# Changing a minibinder against a Bdellovibrio HEAT repeat protein

The target was a HEAT repeat domain-containing protein from an unclassified Bdellovibrio.

Target sequence, possibly a single domain: MSQFGKFHLLSAVALIAGIYWFNHSHNAAVITDDSVAADTVVKSQNSAMKSQPSPMAQIPSATIASNPSTQPAAMPRTQFSPRLERQVNYVAMMLSRPDVALPPEASKADHLTSEEIQQLGSAVIDTNQNHSVRRASIYLLSKAGAKAIPALGTIVMTNFKASAQETETPLRVTALESLDRLTDNSKEVLPILEKTIDVQQNKTLTFLASISAGGIRHGKPGKLTRAINMMIQEKLASKDNGQ

Starting binder sequence: MLSREEKRERQRAVKRKLYSFEEKENKIFIAETEKVLSENPGLSGEKRASLQRALAKWKDLLAEAQEKKAAL

Predicted structure:
């Protein structure tokens, strides 16, 4: 684990998700085996920034309109309050620079209003939103403490297309781990995890949510965080031998 | 430096540990959920159905973990 600043947390979680996904091979992992694993994740992030039509039901009728010179209404991107937009853009820039320490004040989230928390949550699940902004949004939510619980819950419950697993799964894993780390709020978190197990179609997310919920039921909250750390340690150990 | 063969073997060992962890955890989830269902006849129909859906998912995940482990 790097000694450089704590702003690498989102990158570490993305690595955790990639390692876990790689080792739990399912539909997306079979596709990933056709390309070298780490580079494929980076390319997928670039592809996620392309302007592709969203499958969101809000605009199905726009695709039916036969008026090519009248553009369908652009799918709404999540909007931020002006101060939140500046903070999100700054965090997004800083997360793209792995060697730059993020000042703790810049990632401070304890002043966010309930409306701003909702805006961050909406941005994380918004497939039309810039991916670096989505990553910054989940990073800030992970710092917002218990007031982020409803937004984090919406994120982990939100399904996505199987073809988007490389882009979407790491965002949800970050949200799950953030919920798991709120050990003082396990009473509020448990129903969210149980609902996620019920409605989430992604098998990896269902399993991870079950680990977290099981830890809470056994009086040992934070089990998912500990399991993820174990997986990282196992993966690092398998790479470091003989080098 | 480890050979390419030795690196593959270590990757298989990591996968075996992970699939064994999945297998163990899903068995626990199944056993606990079956116990809750049997010991709580007063559960609402909606709560009972939710637990039954979770149980089905964990049984599917268990079978998948066992299959992946056997294929190593």
């Amino acid at each position: 684990m790097s000694q450089f600043g704590k702003f690498h947390l989102l990158s570490a979680v993305a690595l955790i998700a990639g390692i876990y996904w790689f080792n739990h091979s399912h539909n997306a992992a079979v596709i990933t085996d056709d390309s070298v694993a780490a580079d494929t994740v980076v390319k997928s992030q670039n592809s996620a920034m392309k302007s592709q039509p969203s499958p969101m039901a809000q605009i199905p009728s726009a695709t039916i309109a036969s008026n090519p010179s009248t553009q369908p209404a652009a799918m709404p991107r999540t909007q931020f309050s002006p101060r939140l937009e500046r903070q999100v853009n700054y965090v997004a820039m800083m997360l793209s620079r792995p060697d730059v320490a993020l000042p703790p004040e810049a990632s401070k989230a304890d002043h966010l209003t309930s409306e701003e928390i909702q805006q961050l949550g909406s941005a994380v699940i918004d497939t039309n939103q810039n991916h670096s902004v989505r990553r910054a949004s989940i990073y800030l939510l992970s710092k917002a403490g218990a007031k982020a619980i409803p937004a984090l819950g919406t994120i982990v419950m939100t399904n996505f297309k199987a073809s988007a697993q490389e882009t979407e799964t790491p965002l949800r894993v970050t949200a799950l781990e953030s919920l798991d780390r709120l050990t003082d709020n396990s009473k509020e978190v448990l129903p969210i995890l149980e609902k996620t197990i019920d409605v989430q179609q992604n098998k990896t997310l269902t399993f991870l949510a079950s680990i977290s919920a099981g830890g809470i039921r056994h009086g040992k909250p934070g089990k998912l965080t500990r399991a993820i750390n174990m997986m990282i340690q196992e993966k690092l150990a398998s790479k470091d031998n003989g080098q | 430096m480890l050979s390419r063969e030795e690196k593959r073997e270590r990757q298989r060992a990591v996968k075996r540990k992970l699939y064994s962890f999945e297998e163990k955890e899903n068995k626990i989830f199944i056993a606990e959920t079956e116990k809750v269902l049997s010991e709580n006849p007063g559960l609402s129909g909606e709560k009972r159905a939710s637990l039954q859906r979770a149980l089905a998912k964990w049984k599917d995940l268990l079978a998948e973990a066992q299959e992946k482990k056997a294929a190593l």

All structures and binding effects here are computed rather than measured, so they could be mistaken.

## Step 1: Phe21Tyr and Glu64Asp

Phe21Tyr with Glu64Asp made predicted binding stronger, and both were kept. On the binder's first helix, Tyr21 added a hydroxyl while preserving the ring's contacts with target Phe207 and Ile211. On the second, the shorter Asp64 hardly reached target Lys203, which had formed a salt bridge with Glu64. The binder also shifted, and these contacts did not explain the gain.

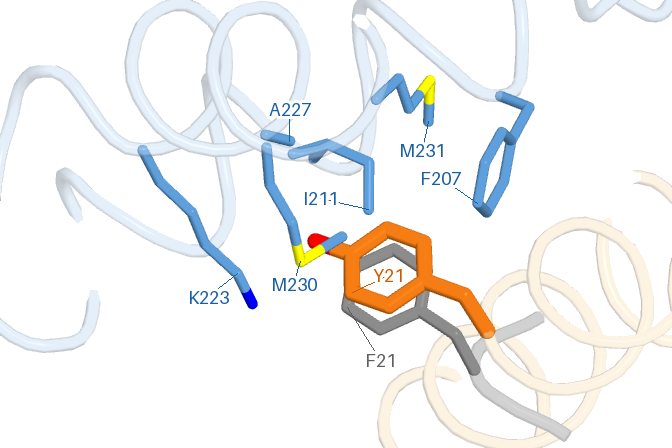
Phe21Tyr, with the old side chain gray, the new one orange, and target residues including Phe207 and Ile211 blue. The close-ups each come from a single predicted structure, whose polar contacts are dashed; the text counts only contacts that most of the models share.

## Step 2: Glu22Gln

Glu22Gln was less likely to bind than the best design so far, by the model, and was dropped. The neutral amide on the first helix kept glutamate's contact with target Phe207 and added target Phe22. As the binder moved, its Lys57 also met target Thr206. The extra contacts left the decline unexplained.

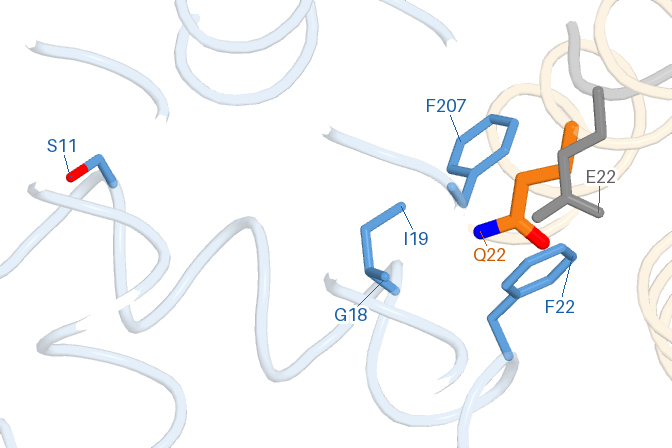
Glu22Gln beside target Ile19, Phe22 and Phe207.

## Step 3: Leu2Lys, Lys17Arg and Lys68Met

With Leu2Lys, Lys17Arg and Lys68Met, predicted binding was much weaker, and none was kept. Beforehand, binder Leu2, in a loop, had grazed target Asn241, Lys17 had paired with target Glu234, and Lys68 had lacked a steady partner. The variant could not be placed reliably. Since arginine retains the charge needed for that pairing, there was no obvious culprit.

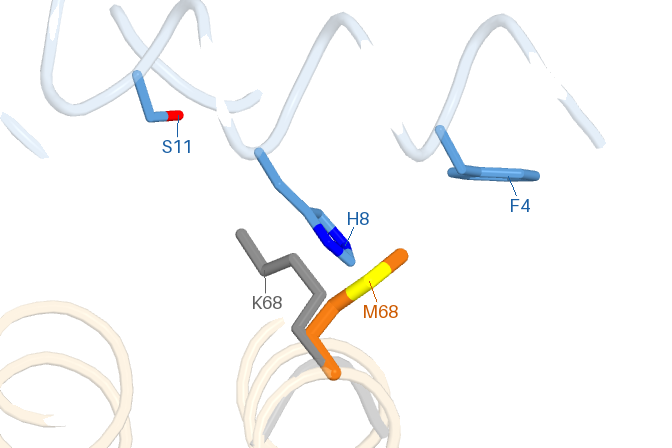
Lys68Met overlaid on the earlier pose, near target Phe4, His8 and Ser11.

## Step 4: Glu32Lys

Glu32Lys alone made the design far less likely to bind, by the model, and was discarded. Glu32, on the binder's first helix, had hydrogen-bonded to target His218, whereas the variant had no dependable binding geometry. Lysine reverses the charge and cannot accept a hydrogen bond when protonated, so it probably suited that histidine poorly.

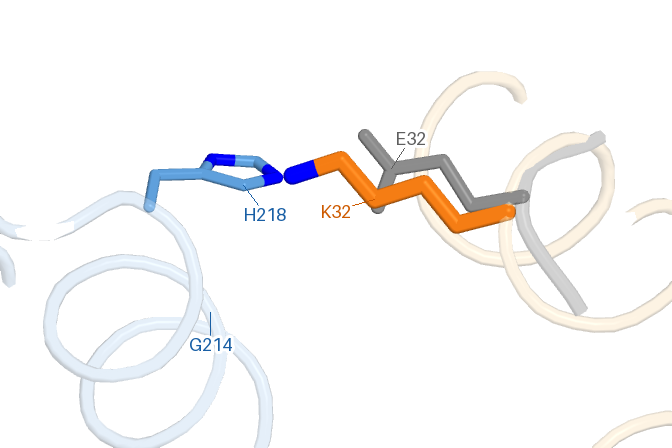
Glu32Lys overlaid on the earlier pose, with target Gly214 and His218.

## Step 5: Val14Ser, Tyr19Asn and Lys57Leu

Combining Val14Ser, Tyr19Asn and Lys57Leu gave much weaker predicted binding, so the set was dropped. Binder Lys57, on the second helix, had hydrogen-bonded to the target backbone at Ile197, Asp198 and Gln200. Leucine's side chain cannot do that, and it lay against target Lys220 and Arg226 in a different binding arrangement.

Binder position 14 lost its faint contact with target Glu234 and Ser238, while position 19 had no consistent partner before or after. Losing the lysine's bonds was a plausible cause, though it was not isolated.

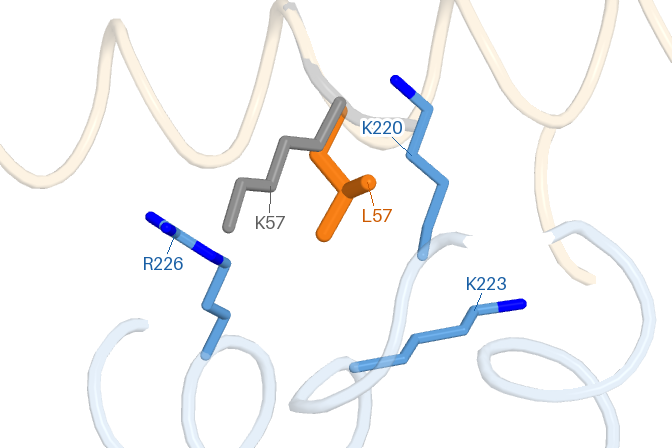
Lys57Leu with target Lys220, Lys223 and Arg226, the old binder overlaid on the new pose.

## Step 6: Leu2Trp, Asn26Asp and Lys68Met

The variant carrying Leu2Trp, Asn26Asp and Lys68Met was far less likely to bind, by the model, and was set aside. No trustworthy complex emerged. Binder positions 2 and 68 had made little contact, but Asn26 had rested against target Phe207. Putting a negative charge beside that nonpolar ring may have been costly.

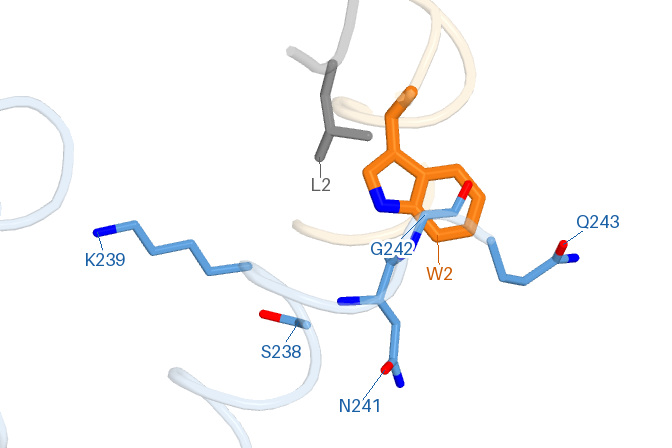
Leu2Trp overlaid on the earlier pose, near target Ser238, Lys239 and Asn241.

## Step 7: Leu2Asp and Tyr21Val

Leu2Asp plus Tyr21Val weakened predicted binding sharply, and neither was retained. The binder's placement became uncertain. Its Tyr21 had lain against target Phe207 and Ile211, a hydrophobic surface that a short, branched valine probably could not cover. The new charge in the binder's loop could also have contributed.

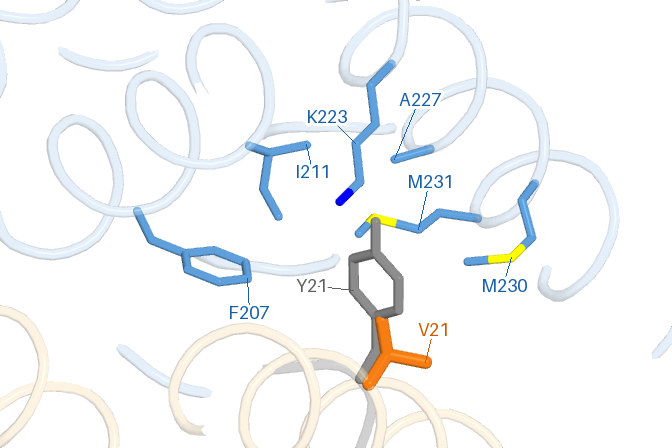
Tyr21Val overlaid on the earlier pose, facing target Phe207, Ile211, Met230 and Met231.

## Step 8: Tyr21Gln, Glu25Leu and Lys57Asn

After Tyr21Gln, Glu25Leu and Lys57Asn, the model found binding much less likely, and the best design so far stood. There was no reliable structure to inspect. The binder had given up its ring at 21, the acid at 25 that paired with target Lys223, and the long amine at 57 that reached the target backbone. Any of these losses could have mattered.

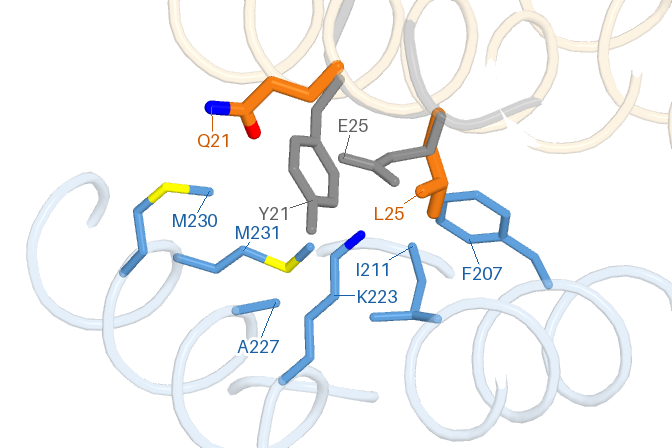
Tyr21Gln and Glu25Leu overlaid on the earlier pose, with target Phe207, Ile211 and Lys223.

## Step 9: Val14Phe

Val14Phe made the design more likely to bind, by the model, and was carried forward. Valine, on the binder's first helix, had only brushed target Glu234 and Ser238. With a shift in pose, phenylalanine settled against target Glu234 and Lys235. The larger ring probably spanned a gap, and even charged residues have carbon stems that can support such packing.

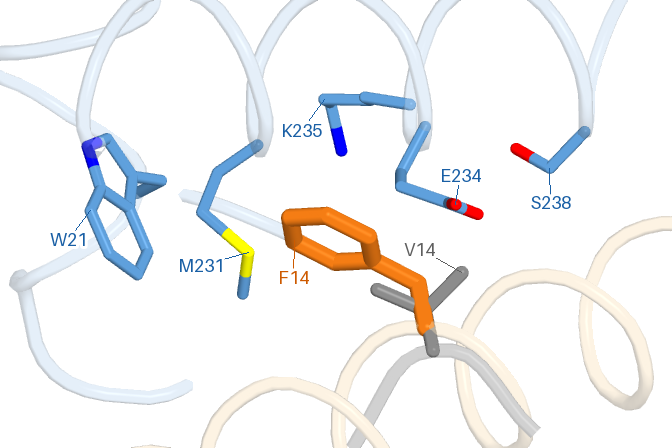
Val14Phe beside target Met231, Glu234, Lys235 and Ser238.

## Step 10: Phe14Trp and Asn26Tyr

Phe14Trp and Asn26Tyr together made predicted binding far weaker and were rejected. Binder Trp14 contacted target Ile19 and Met231 in place of Glu234 and Lys235, while Tyr26 stayed on target Phe207.

The binder moved, losing its Asp60 salt bridge to target Lys203, its Leu61 contact with Phe207 and its Arg10 contact with Ser238. Extra bulk at either changed position may have displaced it.

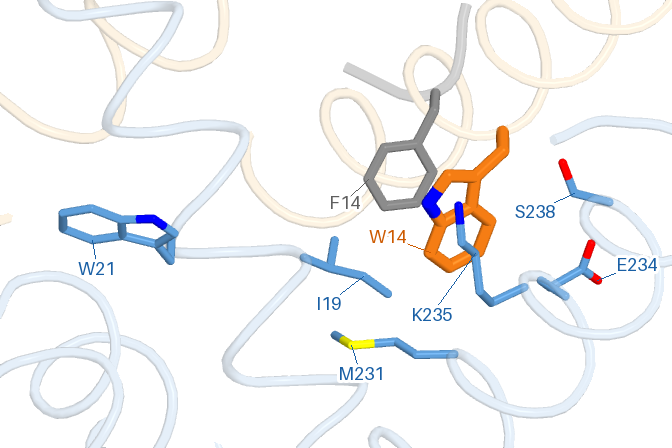
Phe14Trp among target Ile19, Met231, Glu234 and Lys235.

## Step 11: Glu22Met

Glu22Met left predicted binding about the same and was not adopted. Methionine leaned on target Phe207 as glutamate had, and binder Lys57 picked up target Thr206. A negative charge at 22 thus seemed dispensable, so charge loss alone could not explain the earlier glutamine result.

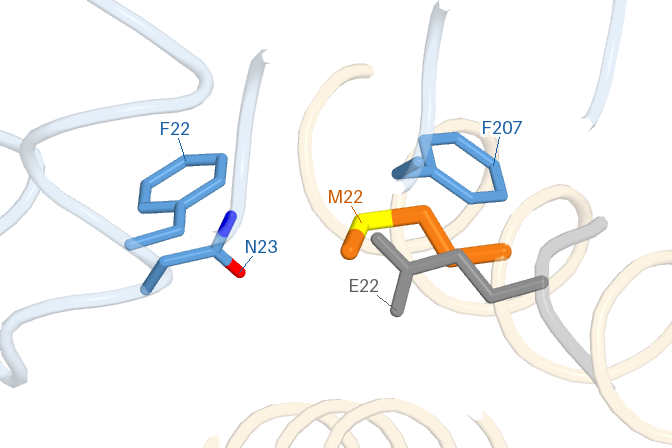
Glu22Met near target Phe22, Asn23 and Phe207.

## Step 12: Ser50Val, Trp58Tyr and Leu61Met

With Ser50Val, Trp58Tyr and Leu61Met, predicted binding was stronger, and all three second-helix changes were kept. Binder Val50, like serine, only skimmed target Asp198. Tyr58 preserved tryptophan's hydrogen bond and packing with target Ser210 but lost Ile197.

Binder Met61 added target Thr206 to leucine's contacts with Lys203 and Phe207. Its longer, flexible chain may have fitted that helix better, although no single change could be credited.

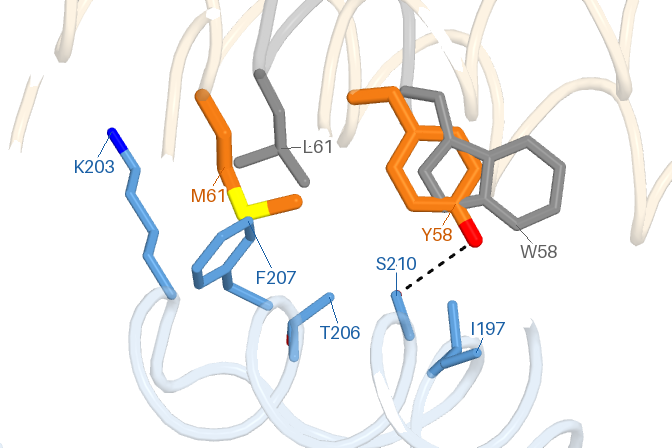
Leu61Met and Trp58Tyr with target Ile197, Lys203, Thr206, Phe207 and Ser210.

## Step 13: Glu32Tyr, Val50Ile and Lys57Trp

Glu32Tyr, Val50Ile and Lys57Trp left the design far less likely to bind, by the model, and were dropped. No convincing placement was found. Binder position 50 had been peripheral, but bulky rings now replaced both the acid bonded to target His218 and the amine bonded to the target backbone. Disrupting those polar contacts was the likelier explanation.

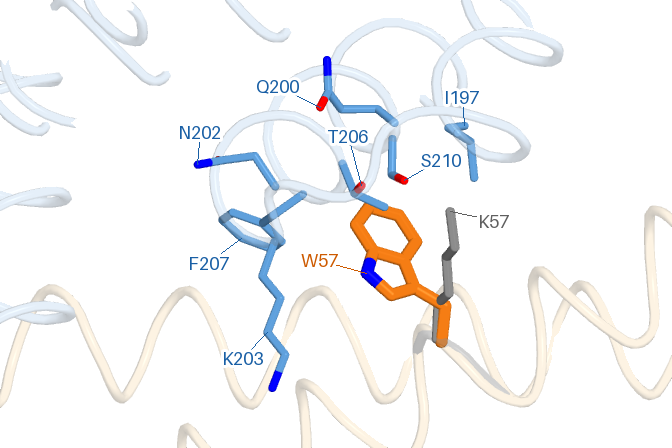
Lys57Trp overlaid on the earlier pose, near target Ile197, Gln200 and Thr206.

## Step 14: Asn26Glu and Phe29Trp

Pairing Asn26Glu with Phe29Trp gave much weaker predicted binding, and neither stayed. Both first-helix residues had touched target Phe207, with binder Phe29 also covering target Ser210 and Ile211. The new complex was too uncertain to interpret, but added charge or a larger ring may have spoiled a close fit.

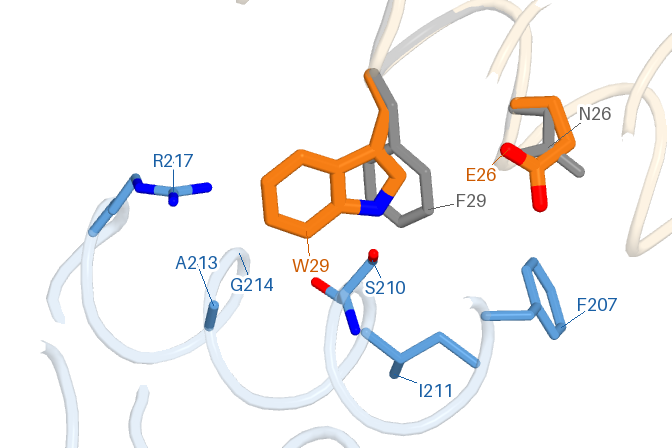
Phe29Trp and Asn26Glu overlaid on the earlier pose, with target Phe207, Ser210 and Ile211.

## Step 15: Met61Glu and Asp64Arg

Met61Glu with Asp64Arg made binding much less likely, by the model, and both were discarded. In the best design so far, Met61 lay across target Lys203, Thr206 and Phe207, and Asp64 by now formed a salt bridge with Lys203. The variant had no credible docking position. Glutamate may have been too polar for its site, and arginine may have repelled the target lysine.

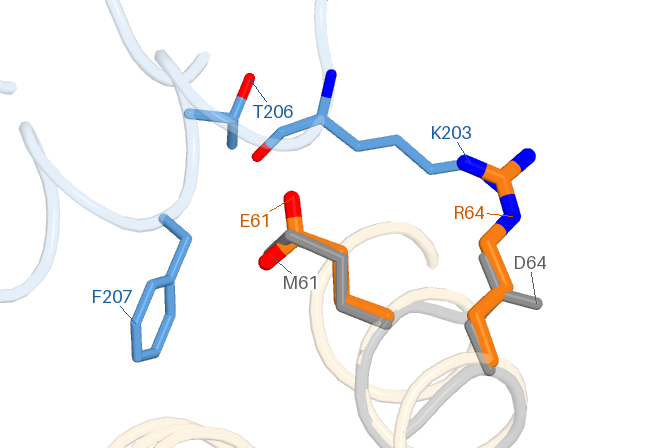
Met61Glu and Asp64Arg overlaid on the earlier pose, beside target Lys203, Thr206 and Phe207.

## Step 16: Glu32Asp

With Glu32Asp, predicted binding was essentially unchanged, so glutamate stayed. The shorter acid still hydrogen-bonded to target His218. Alongside Glu32Lys, this suggested that the carboxylate mattered more than side-chain length.

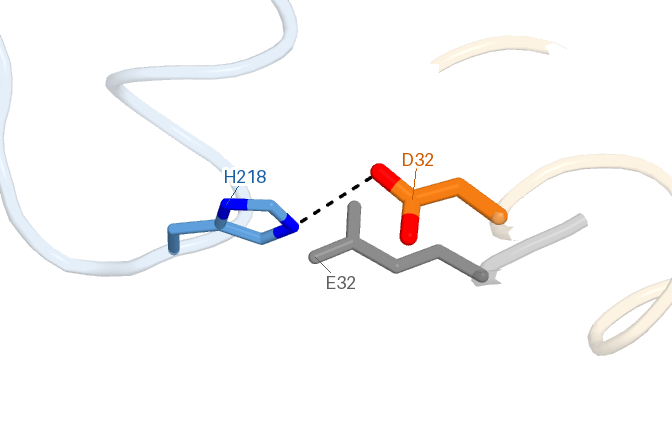
Glu32Asp next to target His218.

## Step 17: Phe14Ala and Met61Ile

Phe14Ala and Met61Ile greatly weakened predicted binding and were not kept. Binder Ala14 lost the ring's contacts with target Ile19, Glu234 and Lys235, and the branched Ile61 retained only target Thr206.

In the shifted pose, binder Leu18 left target Met231, and Tyr58 lost its hydrogen bond to target Ser210. Binder Arg10 bonded to the backbone of target Ser238, and Glu32 gained packing against target His218, but these apparently could not compensate.

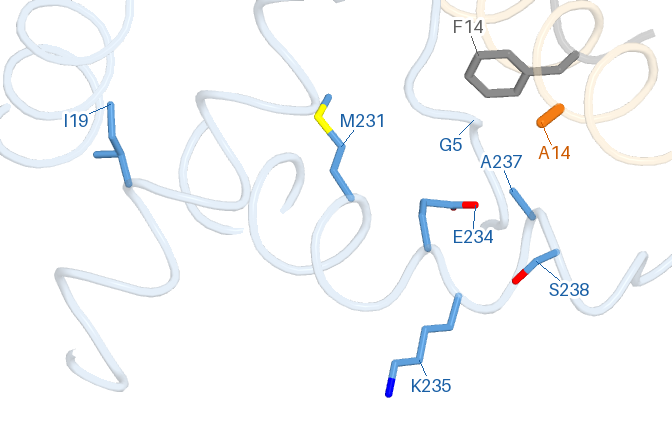
Phe14Ala with target Ile19, Glu234, Lys235 and Ser238.

## Step 18: Glu22Gln, Val50Ser and Met61Leu

Given Glu22Gln, Val50Ser and Met61Leu, the design was less likely to bind, by the model, and was set aside. Binder positions 22 and 50 kept their contacts, while Leu61 lost target Thr206. The binder shifted, its Tyr58 trading target Ser210 for Ile197 and its Glu25 gaining Ile211. Because Glu22Gln had been unfavorable alone, the decline could not be pinned on the two reversions.

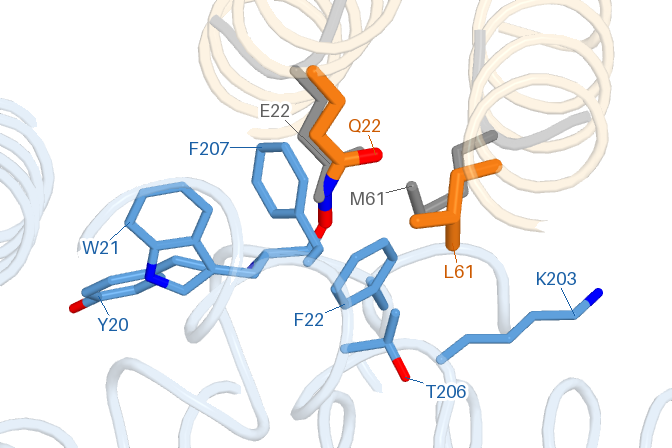
Met61Leu and Glu22Gln near target Phe22, Lys203, Thr206 and Phe207.

## The overall best design

The design from step 12 finished best, with far stronger predicted binding than the start and a confidently modelled interface. It carried Val14Phe, Phe21Tyr, Ser50Val, Trp58Tyr, Leu61Met and Glu64Asp.

Final binder sequence: MLSREEKRERQRAFKRKLYSYEEKENKIFIAETEKVLSENPGLSGEKRAVLQRALAKYKDMLADAQEKKAAL

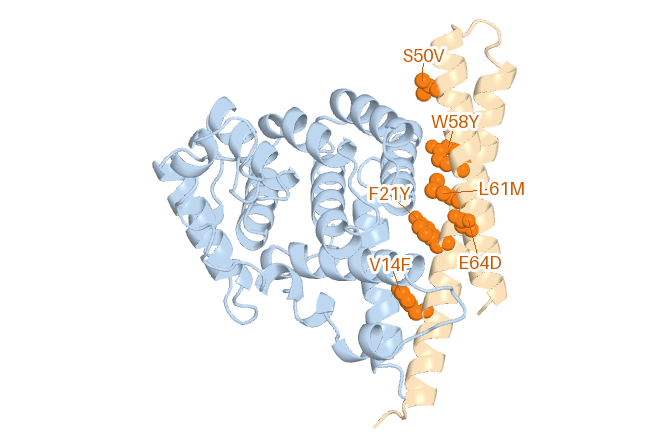
The final complex, with the target pale blue, the binder pale orange, and side chains differing from the start as orange spheres.

## What this target wants from a binder

The predictions favor hydrophobic coverage around target Phe207, supplied by binder Tyr21, Phe29 and a flexible Met61, with Tyr21 also reaching target Ile211, Met230 and Met231. At binder position 14, they favor phenylalanine against target Glu234 and Lys235, the only gain traced to a single change.

Around that core, they favor binder acids at 25 for target Lys223, at 32 for His218, and at 60 and 64 for Lys203. They also favor keeping binder Lys57 for the target backbone and a hydrogen-bonding ring at 58 for target Ser210.

The clearest thing to avoid is lysine at binder position 32. Less certainly, since these changes came in groups, the predictions disfavor replacing Lys57, shrinking the rings at 14 or 21, using tryptophan at 14 or 29, adding charge or bulk at 26, and placing an acid at 61 or a base at 64.